# A nanobody against the helical face of Rpo4

A helix-borne tyrosine, able both to pack against hydrophobic side chains and to form hydrogen bonds, marks the site studied here on Rpo4, a subunit of DNA-directed RNA polymerase from Nanoarchaeota. Nothing is measured; all structures and outcomes are computed predictions.

Target sequence: MEIGEKKIISLGYTREILKKIKEKRDLSYIEERTLKYIDSVYKLSQDKEEKILNKLNEINIKDELKIQILTLLPKNEEELRAILYTNTLAKEDMEKILNIIKDV

Starting nanobody: EVQLQESGGGLVQAGGSLRLSCAASGRTAGILIMGWFRQAPGKEREFVAEIAWKSGDTYYADSVKGRFTISRDNAKNTVYLQMNSLKPEDTAVYYCAAMVVTFGLTWYWGQGTQVTVSS

A model of the two together, with the target as the first chain:
């Protein structure tokens, strides 16, 4: 659990950081598992990731939710509501999010 | 904001079995991996087993492969570790862990449950 200032950290950015660390030292087990997970699931180019994030930025939602949506890629309203948790969005905005990530 | 609660630890004779459970609560939609680590006295915490939440793919440490089985119950947001053919060297505190997407990737840990295997 984290308190204080937070920054948006995409999977692509995390991968690059871990690769740079690995050039200097052996990764811890947690770092290695994180890198392996990202490599197995992260299919987006940096350009495509940025375009999707730019479209999500047009919707008024927290930055944390944008990263979660991009990572989890909800396929329907039920999955998206689970990500939103206690946050609410208009039906129109929920449909817009699902359309933005549908082409992924 | 994911909370993990382990249960099922205890004392068992060598060759016996135990089943550990770990229930996740809170913002569980972001869970990507759940798994088990263990820490014997004076040693570093080490990986035991994990399950990828979406795919169901499992991975095990070599020292437990064939003896331990990780599984999940999606409806209960719970992961299980079936430990068979237990050996004294399996004695440790077993920690549930989850990798969760937040602003990035964050690992959450349970409080641990003691497993003691007597000879």
């Amino acid at each position: 659990m984290e308190i204080g200032e937070k920054k948006i950290i995409s999977l692509g950015y995390t991968r690059e950081i871990l690769k740079k660390i690995k050039e200097k030292r052996d990764l811890s087990y947690i770092e290695e598992r994180t890198l392996k997970y990202i490599d197995s699931v992260y299919k987006l180019s940096q350009d495509k990731e940025e375009k999707i994030l730019n479209k999500l930025n047009e919707i008024n939602i927290k930055d944390e939710l944008k990263i979660q949506i991009l990572t989890l890629l909800p396929k329907n309203e039920e999955e998206l509501r689970a990500i939103l948790y206690t946050n609410t969005l208009a039906k129109e905005d929920m449909e817009k999010i699902l359309n933005i990530i549908k082409d992924v | 904001e994911v909370q993990l609660q382990e249960s099922g630890g205890g004392l068992v004779q060598a060759g016996g079995s135990l089943r550990l459970s770990c229930a996740a609560s809170g913002r569980t939609a972001g869970i990507l991996i759940m798994g088990w680590f263990r820490q014997a006295p004076g040693k570093e915490r080490e990986f035991v087993a994990e399950i990828a939440w979406k795919s169901g793919d499992t991975y095990y440490a070599d020292s437990v492969k064939g003896r331990f089985t990780i599984s999940r119950d999606n409806a209960k947001n719970t992961v299980y570790l079936q430990m068979n053919s237990l050996k004294p060297e399996d004695t440790a505190v077993y920690y549930c862990a989850a990798m969760v997407v937040t602003f990035g990737l964050t690992w959450y840990w349970g409080q641990g449950t003691q497993v003691t295997v007597s000879s």

Numbering is sequential along each chain and follows no antibody scheme. The tyrosine, target Y37, initially meets binder L32, I33 and M99. Framework aromatics cover target Y29 and I30, and binder E50 forms a salt bridge with target R33. Each candidate changes the binder, starting from the best design so far.

## The CDR3 tip and the start of CDR1

Given F103P, the model expects diminished binding, and the starting design stays. In CDR3, the phenylalanine lies against target K6, K7, D63 and E64, of which proline keeps only E64. Binder G104 gains a backbone hydrogen bond with target I9, but this apparently fails to offset the lost contacts or proline's rigidity.

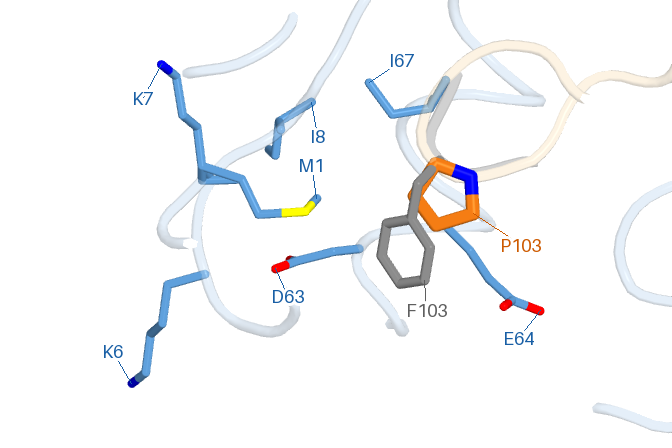
F103P near target K6, K7, D63 and E64, with the old side chain gray, the new one orange and target residues blue. Only one of the repeated predictions is pictured each time, with dashes for its possible hydrogen bonds; a bond that most other predictions lack is treated as absent in the text.

Set against the starting design, G26D+R27H is predicted to be equivalent and is not kept. In CDR1, position 26 gives up a marginal contact with target Y85. Histidine retains the arginine's packing on Y85 but loses its salt bridge to target E64 and hydrogen bond to Q68, which suggests that these polar links contribute little.

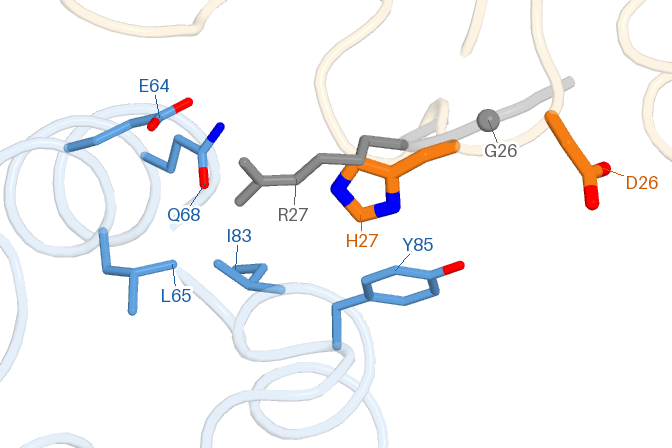
G26D+R27H beside target E64, Q68 and Y85.

Predicted binding strength for the F103G variant is far higher than for the starting design, and it becomes the best design so far. The ring's contacts vanish, as do hydrogen bonds to target Q68, but G103 bonds backbone to backbone with target I9, and binder V101 reaches target I67. Glycine's small size and flexibility plausibly let the loop meet I9 without strain.

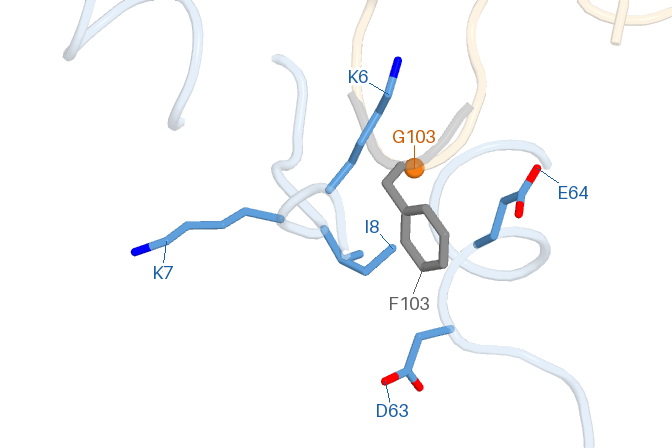
F103G beside target K6, K7, I8, D63 and E64.

## The flanks of CDR3 and the CDR2 edge

The K54R+M99L pair seems to hurt modelled binding and is dropped. In CDR2, arginine bonds to the backbone of target L72 but remains near the like charge of target K75. In CDR3, leucine keeps methionine's contact with target Y37 and loses T34. This candidate alone cannot assign the blame.

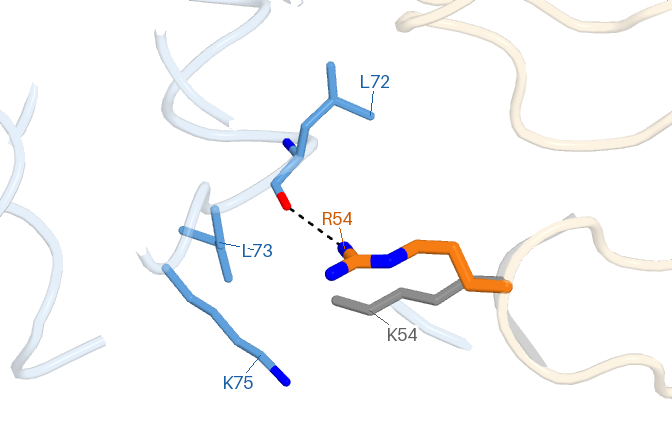
K54R near target L72, L73 and K75.

Computed against the best design so far, T102G is flat for binding, so threonine stays. Either residue only grazes target E64, I67 and Q68 from this CDR3 position. Elsewhere, hydrogen bonds to Q68 return while packing on I67 is lost, perhaps an even trade.

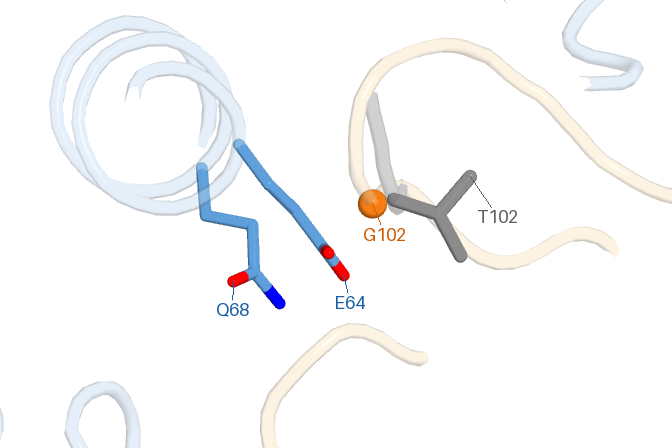
T102G beside target E64 and Q68.

With A29G+L105F, the model expects greatly diminished binding, and neither change is kept. In CDR1, removing alanine's methyl group loosens contact with target A82 and I83. In CDR3, phenylalanine still meets target L11 but exchanges I38 for T14. Either disturbance of hydrophobic packing could explain the loss.

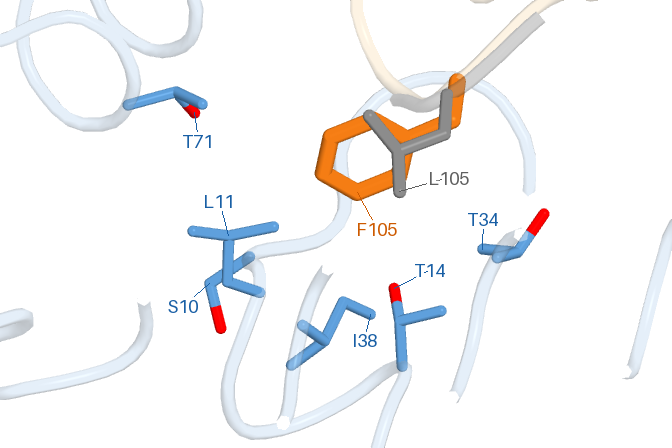
L105F among target L11, T14 and I38.

K54R alone, compared with the best design so far, is predicted to be equivalent, and lysine stays. Arginine again bonds to the backbone of target L72, this time without a close approach to target K75, yet neither difference yields an evident gain.

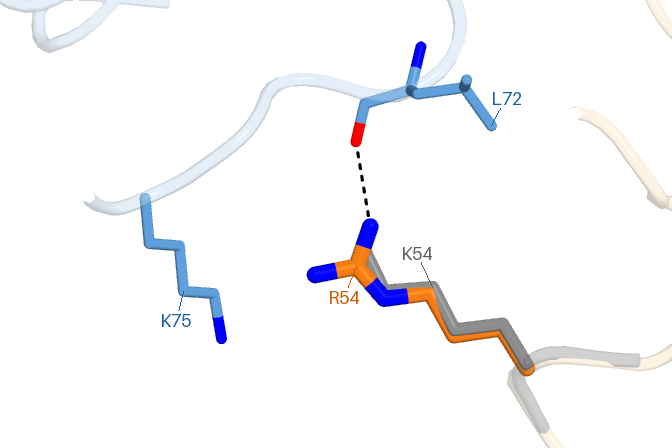
K54R beside target L72 and K75.

Modelled binding strength for G104V+L105K is far lower than for the best design so far, and the pair is discarded. Binder G104 had brushed target I9 and L105 had rested on target L11 and I38; neither replacement holds a steady contact. Lysine's charge probably suits that hydrophobic patch poorly, and valine may also restrict the turn of CDR3.

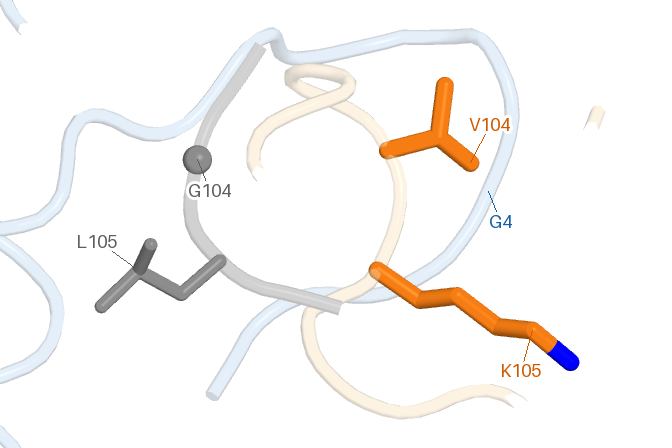
G104V+L105K with target G4, the old binder laid onto the new pose.

The M99L change seems to hurt predicted binding on its own, so methionine stays. Branched leucine again touches target Y37 but misses T34, whereas the longer methionine spans both. That shorter reach probably also explains the result for K54R+M99L.

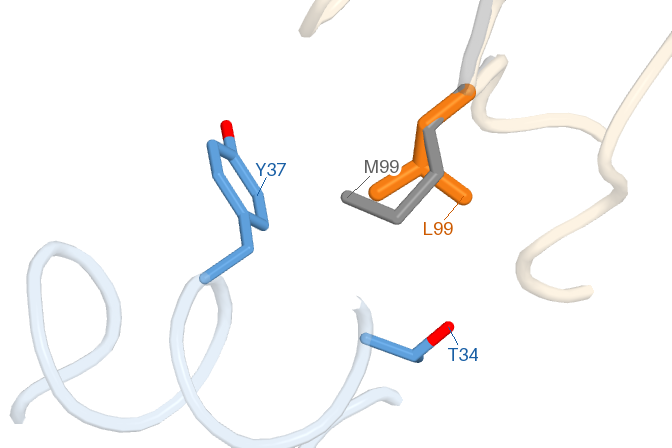
M99L beside target T34 and Y37.

The computed outcome for M99W+G103W is strongly negative, and the candidate is set aside. The model cannot place this binder reliably, so no new contacts can be described. Tryptophan may be too bulky where methionine spanned target T34 and Y37, where glycine bonded to target I9, or at both sites.

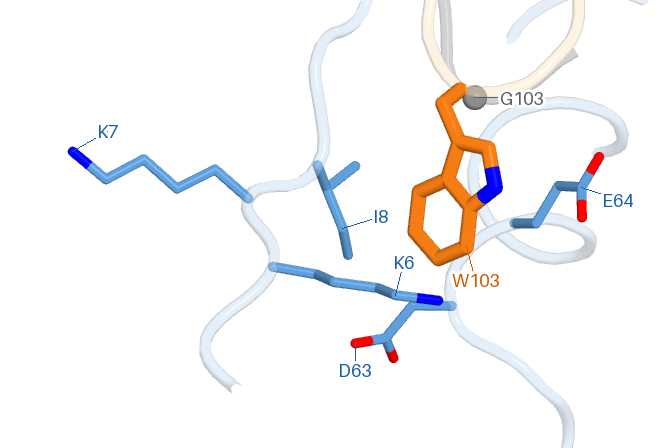
G103W with target K6, K7, I8, D63 and E64.

Given T102L, the model expects weaker binding, and the change is rejected. Leucine, like threonine, only skims target E64, I67 and Q68, so local contacts do not explain the result. Despite some gains elsewhere, binder L32 loses target T71 and binder V101 loses target I67, hinting at an unfavorable shift in this design.

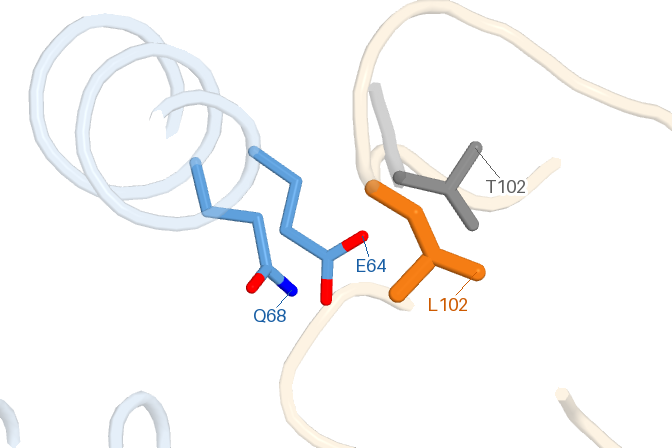
T102L near target E64 and Q68.

## CDR1 and CDR2 around target Y37

Relative to the best design so far, G26D+L32F is predicted to be far worse and is dropped. Binder L32 had bridged target Y37 and T71, while G26 hardly touched target Y85; the variant has no dependable placement. Since G26D was tolerated alongside R27H, crowding by the phenylalanine is the likelier cause, though it is not isolated.

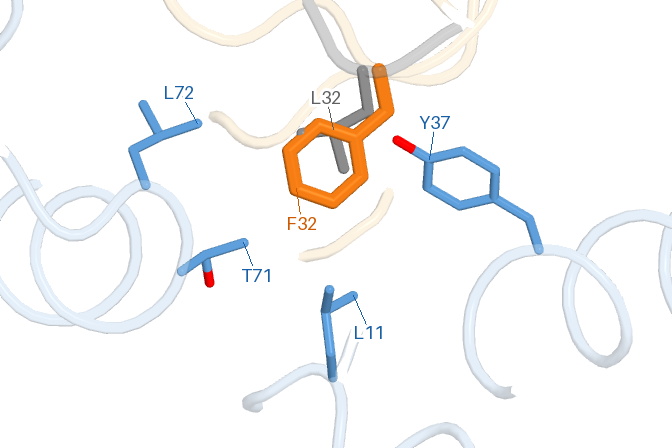
L32F with target L11, Y37, T71 and L72.

Predicted binding strength for L32Q is far below that of the best design so far, so leucine stays. Glutamine keeps contact with target Y37 and adds a hydrogen bond to it, but lets go of target T71. The position appears to need an aliphatic side chain that fits between the two, and a polar bond is a poor substitute.

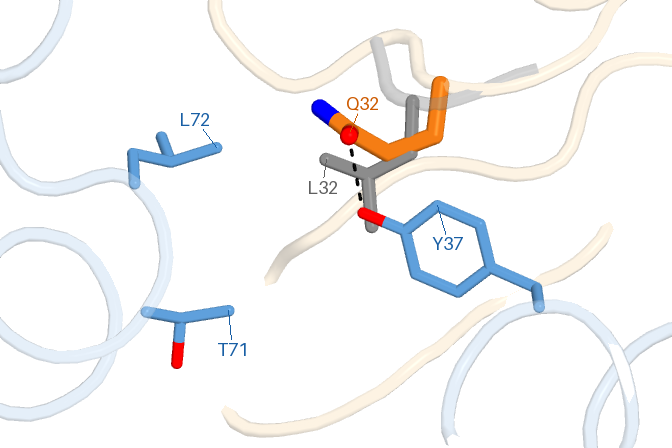
L32Q among target Y37, T71 and L72.

The G30L+A52K pair seems to help modelled binding, and both changes are carried forward. In CDR1, a glycine that only grazed target L72 becomes a leucine resting on target Q68. In CDR2, where alanine had no steady partner, lysine lies along target Y37 and hydrogen-bonds to S40. Either added contact may account for the gain, which comes even as binder R27 loses its salt bridge to target E64.

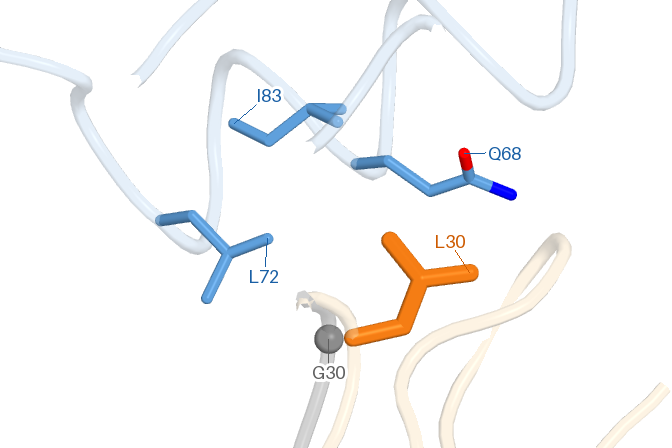
G30L beside target Q68, L72 and I83.

Computed against this new best design, D57S leaves binding flat and is not adopted. Neither aspartate nor serine makes lasting contact with the target from this CDR2 position, which fits the neutral result.

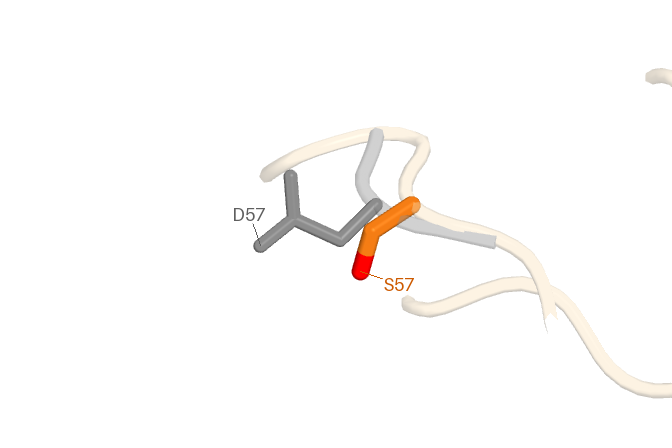
D57S, with no target residue close enough to be drawn.

Given I33L+K52Q, the model expects improved binding, and this becomes the best design so far. Both positions keep their packing on target Y37, and glutamine preserves the hydrogen bond to target S40, so that bond needs no positive charge. In the framework, binder F37 gains target R33 and binder R45 gains target Y29, replacing contacts made by binder Y59 and E46. The binder may sit slightly differently, but neither change can be credited alone.

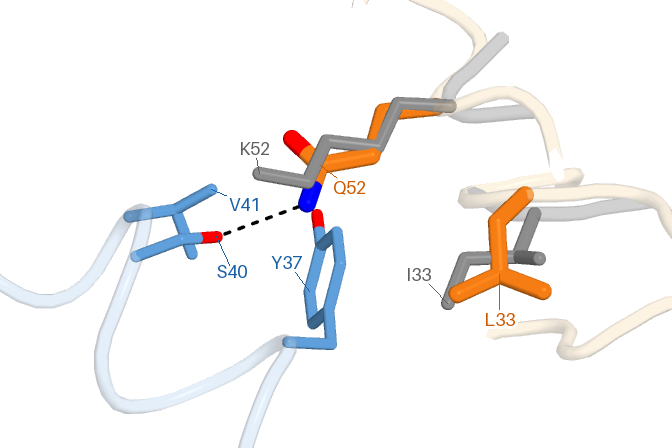
I33L+K52Q beside target Y37, S40 and V41.

## The rim from target L72 to I83

Compared with the best design so far, K54R+T102L is predicted to be equivalent and is not kept. Binder K54 already bonds to the backbone of target L72, and arginine does the same. Position 102 now bonds to target Q68 through its backbone with either side chain, which may be why leucine is tolerated here although it was costly earlier.

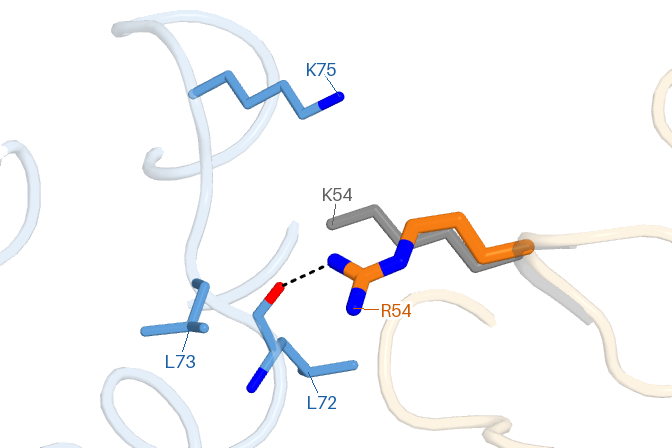
K54R with target L72, L73 and K75.

Modelled binding strength for A29F+E50Q is lower than for the best design so far, and the pair is rejected. In CDR1, phenylalanine extends alanine's contact with target A82 to L72, E79 and I83, while binder L32 loses L72. In CDR2, glutamine reduces the salt bridge with target R33 to a hydrogen bond. The lost charge pair, the ring's bulk or both may outweigh the added packing.

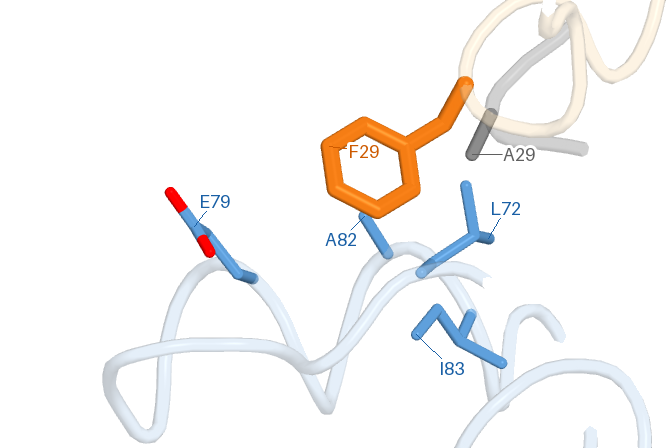
A29F among target L72, E79, A82 and I83.

## The whole interface

The best design overall carries G30L+I33L+A52Q+F103G. Its interface is modelled with confidence, and it is predicted to bind far better than the starting nanobody.

Final sequence: EVQLQESGGGLVQAGGSLRLSCAASGRTALILLMGWFRQAPGKEREFVAEIQWKSGDTYYADSVKGRFTISRDNAKNTVYLQMNSLKPEDTAVYYCAAMVVTGGLTWYWGQGTQVTVSS

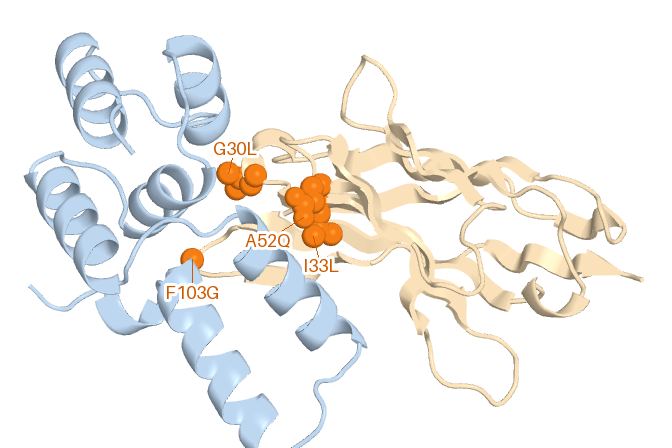
The final complex, with the target pale blue, the binder pale orange and the side chains that differ from the start as orange spheres.

The predictions favor a binder that surrounds target Y37 with close-fitting side chains: leucine at 32 reaching to target T71, methionine at 99 spanning to target T34, an aliphatic residue at 33 and a long polar residue such as glutamine at 52 bonding to target S40. In CDR3 they favor glycine at 103, the clearest single gain, with its backbone against target I9, while binder V101 covers target T71 and L72 and binder L105 covers target L11 and I38. Framework aromatics, never varied, rest on target Y29 and I30. Support for binder A29, L30, L33, E50, Q52, G104 and L105 comes only from paired changes and is less certain.

The predictions disfavor proline or an aromatic ring at binder position 103, glutamine at 32 and leucine at 99. Paired changes also caution against aromatic bulk at 29, 32, 99 or 105, a charge at 105, and neutralizing the glutamate opposite target R33. Extra hydrogen bonds at the rim appear to matter less than snug packing and a flexible CDR3 tip.